The target is orotate phosphoribosyltransferase from candidate division MSBL1.

Target sequence: MNEKTRRDISLQLYRIEAIKFGKFTLTSGKSSPFYVDLRIVPSYPKLFEKITNLGTQIAKKEIGNIDQIAGVPTGGLPYATAISQNLSLPLIYVRKEAKSHGRKKAIEGKLRKENALIVDDTTTTGGSVKSAGESVKEEGATVENALVMVDREEGARENLREIDIKLHTCFTIHEILEYLNEYSDLSEKKYSRAMDYLEKKS

Starting minibinder: NDDYPNYEAIAEVAHEVQAEWLRQNGAENMPPKRQRFQRKGLVKWLAKNWDGGSYQELRRLAQQFLAEYGNEDDDDEDAFLRR

Predicted structure:
């Protein structure tokens, strides 16, 4: 059931260049064979609806207790909003302090001392999800789960598990690559370079 | 209303029509890698040449590509992608 939907979404993410393959310089200065930017996806309403509906279905199937949605700014906010609406759950988000002399994070909205699902668009190491989870926990809520649309497989699942947060995903980058190699015009050369990169990082 | 032809439809038709072509030409034993190269070229060509019209037109375009290029004895991925 999810296979054809996941294939369609993967193909469309590639087609609109939300996921690109080639040679990219990351903010760290290191090279990557792929670039992931899901900030453009909300500009494609049909695709945005499909991926957020998939995220909603995963939340319902895999997570049994969600009282509120906590969005990770800024890229995660559209996704958190759509999923909050789909589930009819309260929405809050964690504001990032621009100049902070302490570790304080401000919560926007009314946070309840109940379970919160952290929602973000993409993740690499889980750092933003972890930071948002810590802020929400400091204000007395419980965080046991996070949901992202795409996991780039740079250690987020293990890192989040160390702080008792289970990561749920619509996709890993590996899964997207397999769909694209079978169903798109992604060159075998680009596919192989990306697969080699993922194997060396594991 | 997204602003591009239905790419999933292109991928699906490419698989279906290629499978039909392989059967009709006794080429079902074509190595999987070569089948992928041919299909990648077909997908790219369809994305360029189909205007988003009927499925029947999409299928006809796919058949046209394979009739013209499907029997080329070429294991080079770039040859198929340049079409």
């Amino acid at each position: 059931m999810n296979e054809k939907t996941r294939r369609d979404i993967s193909l469309q993410l590639y087609r609109i260049e939300a996921i690109k393959f080639g040679k990219f310089t990351l903010t760290s200065g290191k090279s990557s064979p792929f670039y992931v930017d899901l900030r453009i996806v909300p500009s494609y309403p049909k695709l945005f609806e499909k991926i957020t509906n998939l995220g909603t279905q995963i939340a319902k199937k895999e997570i049994g207790n969600i009282d509120q949605i906590a969005g990770v700014p800024t890229g995660g906010l559209p996704y958190a909003t759509a999923i909050s609406q789909n589930l009819s759950l309260p929405l809050i988000y964690v504001r990032k302090e621009a100049k902070s002399h302490g570790r304080k994070k401000a919560i926007e909205g009314k946070l309840r001392k109940e379970n919160a699902l952290i929602v973000d668009d993409t993740t690499t190491t889980g750092g933003s999800v972890k930071s948002a989870g810590e802020s929400v926990k400091e204000e007395g809520a419980t965080v046991e789960n996070a949901l992202v649309m795409v996991d780039r497989e740079e250690g987020a699942r293990e890192n989040l598990r160390e702080i008792d947060i289970k990561l749920h995903t619509c996709f890993t980058i590996h899964e997207i690559l397999e769909y694209l190699n079978e169903y798109s015009d992604l060159s075998e050369k680009k596919y192989s370079r990306a697969m080699d990169y993922l194997e060396k990082k594991s | 209303n997204d602003d591009y032809p239905n790419y999933e439809a292109i991928a699906e038709v490419a698989h279906e029509v290629q499978a039909e072509w392989l059967r009709q030409n006794g080429a079902e034993n074509m190595p999987p890698k070569r089948q992928r190269f041919q299909r990648k070229g077909l997908v790219k060509w369809l994305a360029k040449n189909w205007d988003g019209g009927s499925y029947q037109e999409l299928r006809r375009l796919a058949q046209q590509f394979l009739a013209e290029y499907g029997n080329e004895d070429d294991d080079d991925e770039d040859a198929f992608l340049r079409r």

All structures and binding effects below are computational predictions, not experimental measurements.

## Val43Ala

Val43, in the binder's second helix, packed against target Ser184. The alanine mutant greatly underperformed in silico and was dropped. It had no reliable pose, but losing valine's branched side chain may have left a gap at the interface.

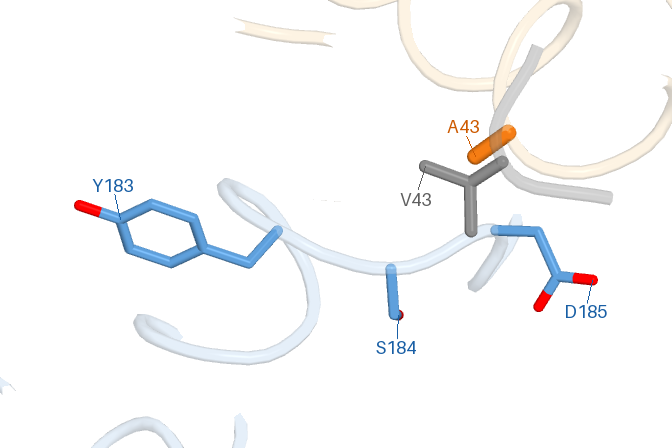
Val43Ala near target Tyr183, Ser184 and Asp185, with the old side chain gray, the new one orange and target residues blue. Throughout, dashed lines are the polar contacts of just the one model drawn; some don't hold up in repeat predictions, and the text doesn't count them.

## Ala11Glu

Ala11, in the binder's first helix, rested on target Tyr183. With glutamate there, computed binding went down sharply, and alanine stayed. No dependable pose emerged; a long, charged side chain probably suited this close hydrophobic contact poorly.

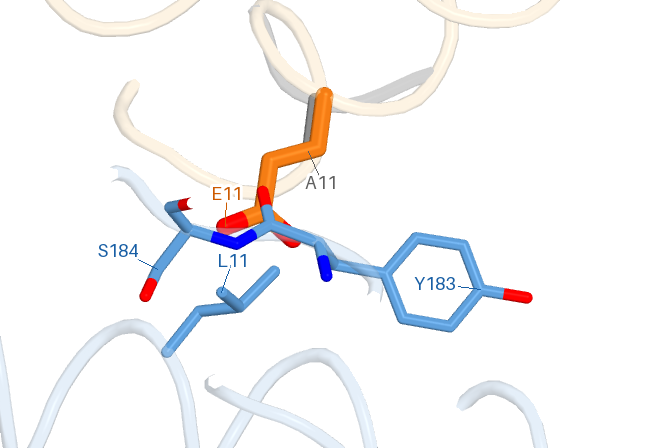
Ala11Glu laid onto the earlier pose, with target Leu11, Tyr183 and Ser184.

## Pro5Glu

Binder Pro5, in the first helix, only grazed target Arg15. The mutant was predicted to bind more tightly and became the parent sequence. Glu5 formed a salt bridge with target Lys46, the likely source of the gain, while binder Leu81 picked up contact with target Ser187.

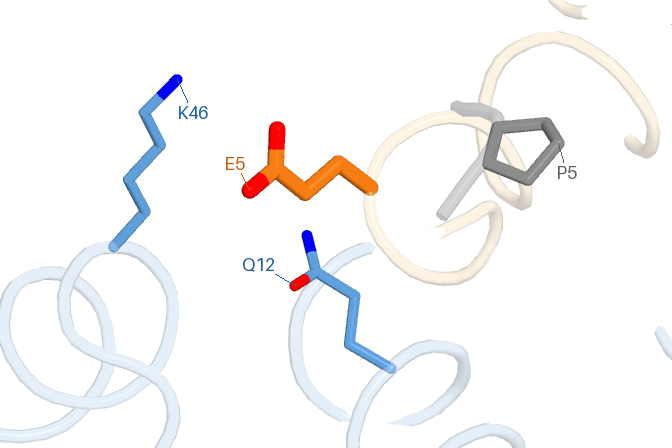
Pro5Glu with target Q12 and K46 drawn, the old binder laid onto the new pose.

## Glu5Leu

This swap replaced the binder glutamate paired with target Lys46. The mutant ranked lower, so Glu5 was retained. Leucine merely brushed target Gln12, and nearby packing shifted. The position appeared to reward negative charge over hydrophobic bulk.

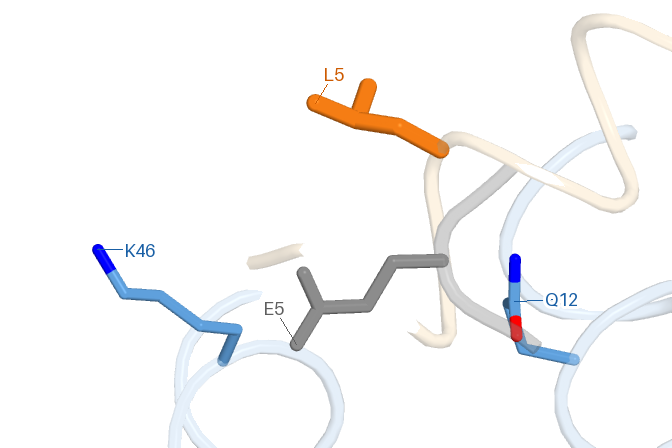
Glu5Leu beside target Gln12 and Lys46.

## Lys40Asn

From the second helix, binder Lys40 hydrogen-bonded to target Asn181 and the backbones of Asn181 and Leu186, and lay against Asp185, Leu186 and Glu188. Asparagine was computed to be highly unfavorable and was discarded. The pose was uncertain, but a short, neutral amide probably could not reach the same partners.

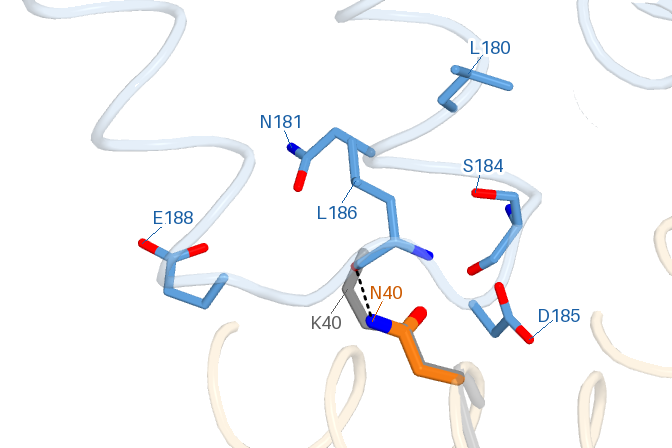
Lys40Asn among target Asn181, Asp185, Leu186 and Glu188.

## Glu8Ala

Binder Glu8, in the first helix, touched target Lys4, Asp8 and Leu11. It formed a salt bridge with target Arg7 but sat near the like charge of Asp8. The mutant outperformed the parent sequence in silico and replaced it. Ala8 packed on target Asp8, and binder Ala11 gained contact with target Leu11. Relieving repulsion may have been worth more than the salt bridge.

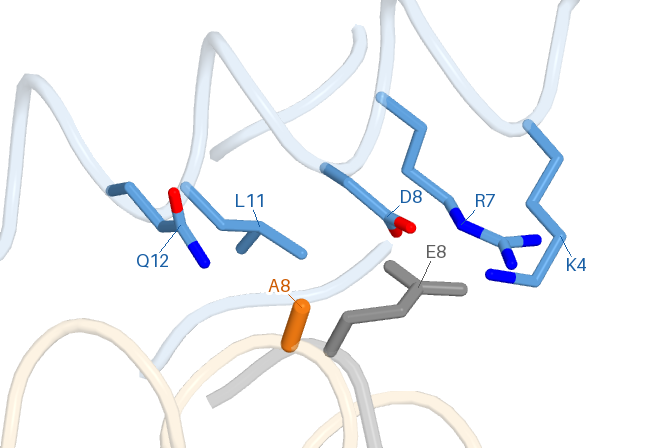
Glu8Ala with target Lys4, Arg7, Asp8 and Leu11.

## Glu5Ile, Ala8Glu and Ala11Met

These swaps altered the binder's contacts with target Lys46 (from Glu5), Asp8 (from Ala8), and Leu11 and Tyr183 (from Ala11). The mutant was predicted to bind far more weakly, and none was kept. No trustworthy pose was found. A lost salt bridge, restored repulsion and crowding could each have contributed.

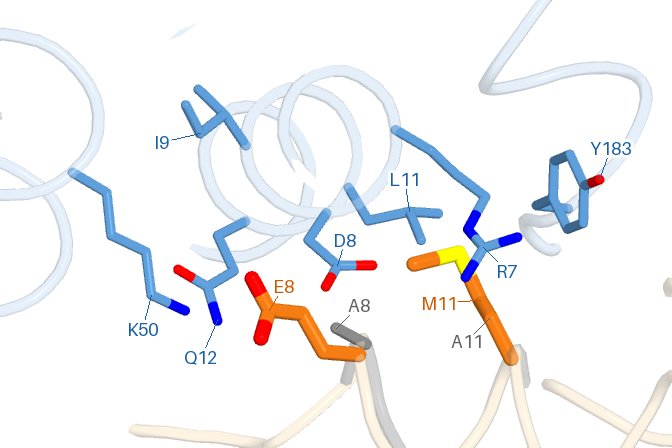
Ala8Glu and Ala11Met laid onto the earlier pose, near target Arg7, Asp8, Leu11 and Tyr183.

## Ala11Gly, Lys44Gln and Asp78Asn

Binder Ala11 touched target Leu11 and Tyr183, Lys44 in the second helix packed on target Asp185, and Asp78 in the fourth paired with target Lys189. Computed binding was essentially unchanged, and the parent sequence stood. Gly11 made only faint contact, Gln44 still met Asp185, and Asn78 had no steady partner. Binder Glu12 gained a salt bridge to target Arg7 but approached target Asp8, so opposing effects may have cancelled.

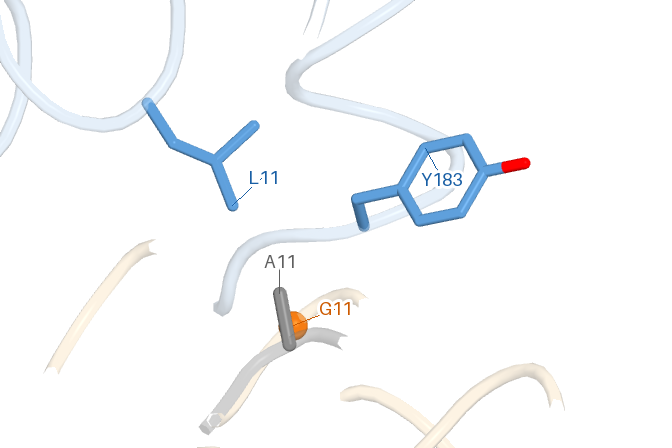
Ala11Gly beside target Leu11 and Tyr183.

## Asp2Val

Asp2, in the binder's opening loop, had no lasting target contact in the parent sequence. The mutant ranked about the same and was not adopted. Val2's backbone hydrogen-bonded to target Arg15 while binder Asp3 lost its salt bridge to that residue, possibly an even trade.

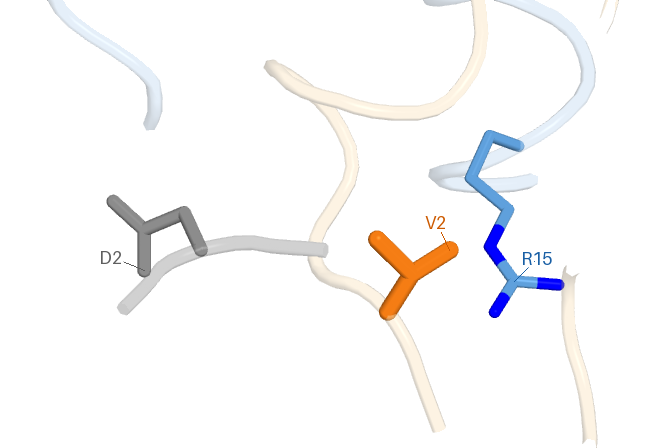
Asp2Val near target Arg15, the old binder laid onto the new pose.

## Ala11Leu

Binder Ala11, lying against target Leu11 and Tyr183, was changed to leucine. Computed binding fell steeply, and the swap was rejected. The complex could not be placed reliably. Since hydrophobic leucine fared as poorly as glutamate, size was the likely obstacle.

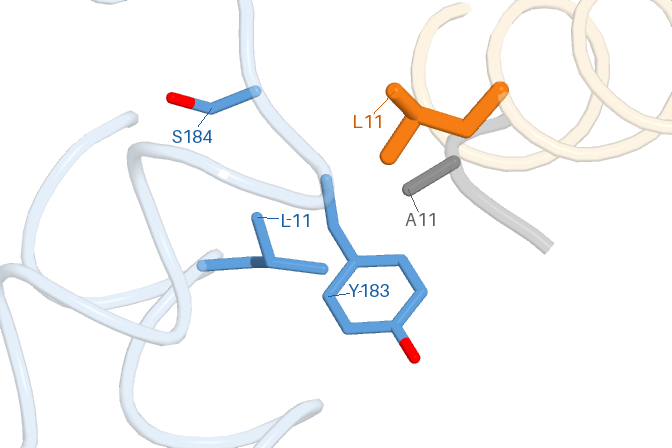
Ala11Leu with target Leu11, Tyr183 and Ser184.

## Arg36Asn

Arg36, in the binder's second helix, formed a salt bridge with target Glu188. The mutant underperformed in silico, leaving arginine in place. Asn36 found no stable partner, presumably lacking both the reach and the charge.

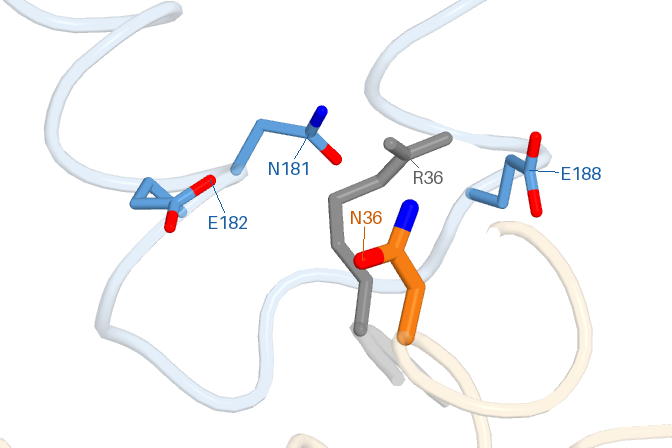
Arg36Asn near target Asn181, Glu182 and Glu188.

## Ala11Val, Glu77Ile and Leu81Ile

Binder Ala11 contacted target Leu11 and Tyr183. In the fourth helix, Glu77 packed on target Ser187 and Glu188 and hydrogen-bonded to the latter's backbone, while Leu81 skimmed target Asp185 and Ser187. The combination ranked much lower and was set aside. Val11 kept alanine's partners, but neither isoleucine held a contact, and binder Phe37, Val43 and Lys44 lost their packing. Either a bulkier position 11 or the missing hydrogen bond might have loosened the second helix; no swap was isolated.

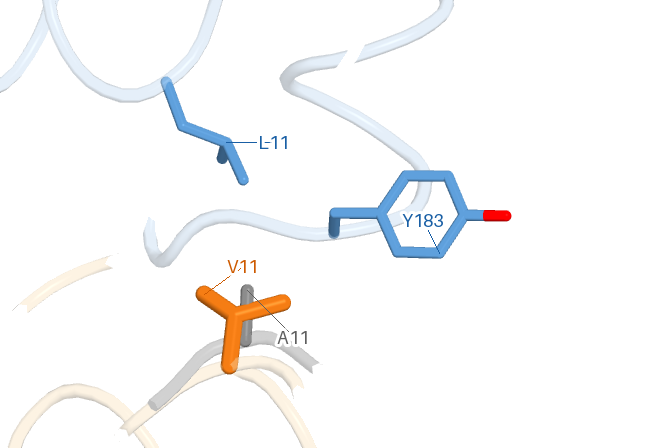
Ala11Val against target Leu11 and Tyr183.

## Tyr7Leu

From the first helix, binder Tyr7 packed on target Leu11, Tyr14, Arg15 and Ser184 and hydrogen-bonded to Asp185's side chain and backbone. Leucine was computed to be strongly unfavorable, so tyrosine remained. Leu7 reached only target Leu11, which binder Ala11 no longer touched. Both the broad ring and its hydroxyl probably mattered.

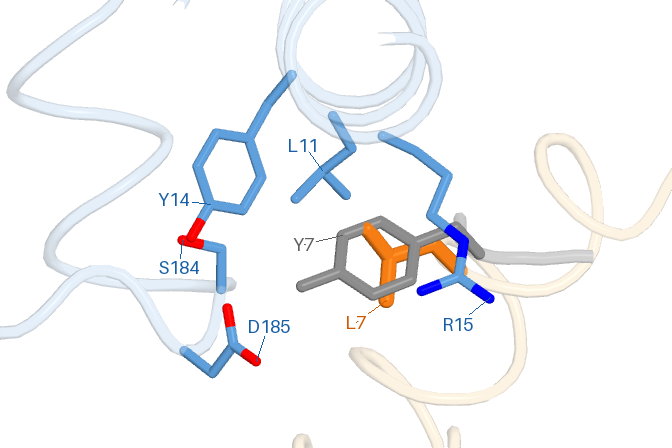
Tyr7Leu among target Leu11, Tyr14, Arg15, Ser184 and Asp185.

## Arg36Asp

This swap reversed the charge of the binder residue paired with target Glu188. Predicted binding was far weaker, and Arg36 was again retained. Asp36 made no steady contact, and binder Glu77 lost its packing on Glu188. The penalty exceeded asparagine's, suggesting repulsion from this acidic patch on top of the lost salt bridge.

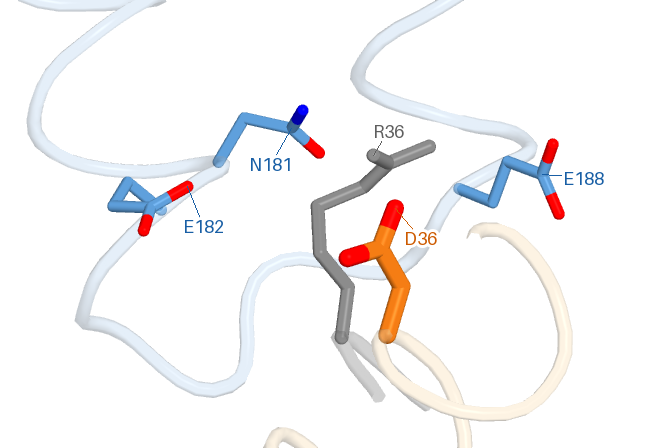
Arg36Asp near target Asn181, Glu182 and Glu188.

## Tyr4Pro, Phe37Ile and Lys44His

Binder Tyr4, early in the first helix, touched target Gln12, Arg15, Ile16, Tyr44 and Leu47. In the second helix, Phe37 packed on target Glu188 and Lys44 on target Asp185. The mutant ranked higher and became the parent sequence.

Pro4 kept Gln12, Ile16 and Tyr44, Ile37 scarcely reached Glu188, and His44 added a hydrogen bond to Asp185. New salt bridges joined binder Glu5 to target Lys50 and binder Lys40 to target Glu188. Binder Glu77 gained a hydrogen bond to target Lys189's backbone, though binder Asp3 lost target Arg15. Smaller side chains may have let these polar contacts form, but no individual swap could be credited.

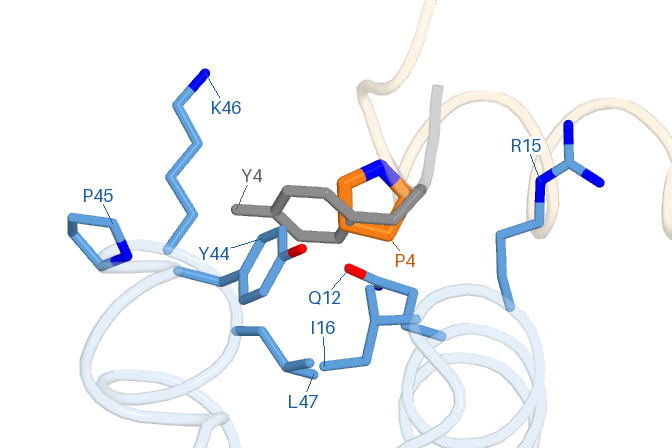
Tyr4Pro with target Gln12, Arg15, Ile16, Tyr44 and Leu47.

## Glu68Lys

Glu68, in the binder's third helix, had no steady contact with the target. The swap was computed to be roughly neutral and was not carried forward. Lysine found no partner either, consistent with a position outside the interface.

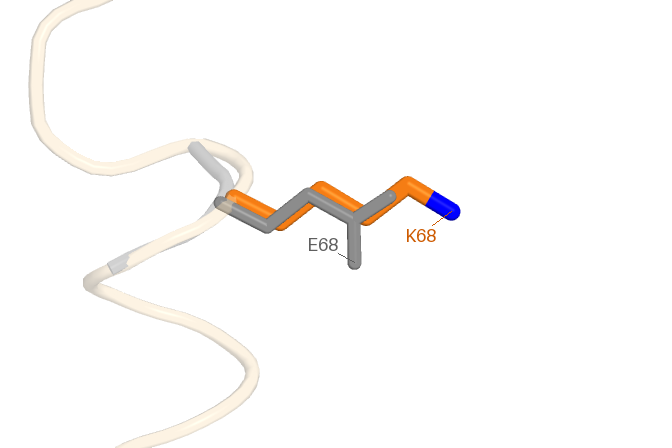
Glu68Lys, with no target residue close enough to be drawn.

## What the predictions favor

The best design carried Tyr4Pro, Pro5Glu, Glu8Ala, Phe37Ile and Lys44His. It ranked far higher than the starting binder and had a confidently predicted interface.

Final sequence: NDDPENYAAIAEVAHEVQAEWLRQNGAENMPPKRQRIQRKGLVHWLAKNWDGGSYQELRRLAQQFLAEYGNEDDDDEDAFLRR

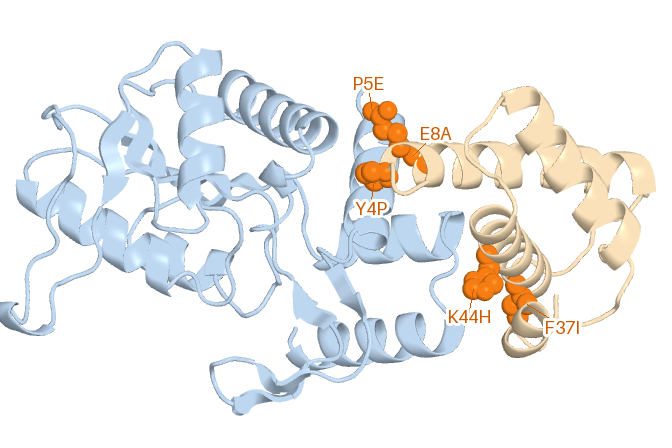
The final complex, with the target pale blue, the binder pale orange and side chains that differ from the start as orange spheres.

On the binder's first helix, the predictions favor tyrosine at position 7, spanning target Leu11, Tyr14, Arg15, Ser184 and Asp185. They also favor glutamate at 5, facing target Lys46 and Lys50, and small, neutral side chains at 8 and 11, against target Asp8, Leu11 and Tyr183.

On the second helix, they favor long, basic side chains at 36 and 40 for the acidic stretch around target Glu188, and valine over alanine at 43, against target Ser184. Binder Pro4, Ile37 and His44 were supported only as a set. Binder His15 and Arg39, both bonding to target Glu182, were never varied, and binder Glu77, which bonded to the target backbone, was changed only in combination.

The modelled results argue against bulk at binder position 11, an acid at 8 or 36, leucine at 5, and shorter side chains at 7, 36, 40 or 43.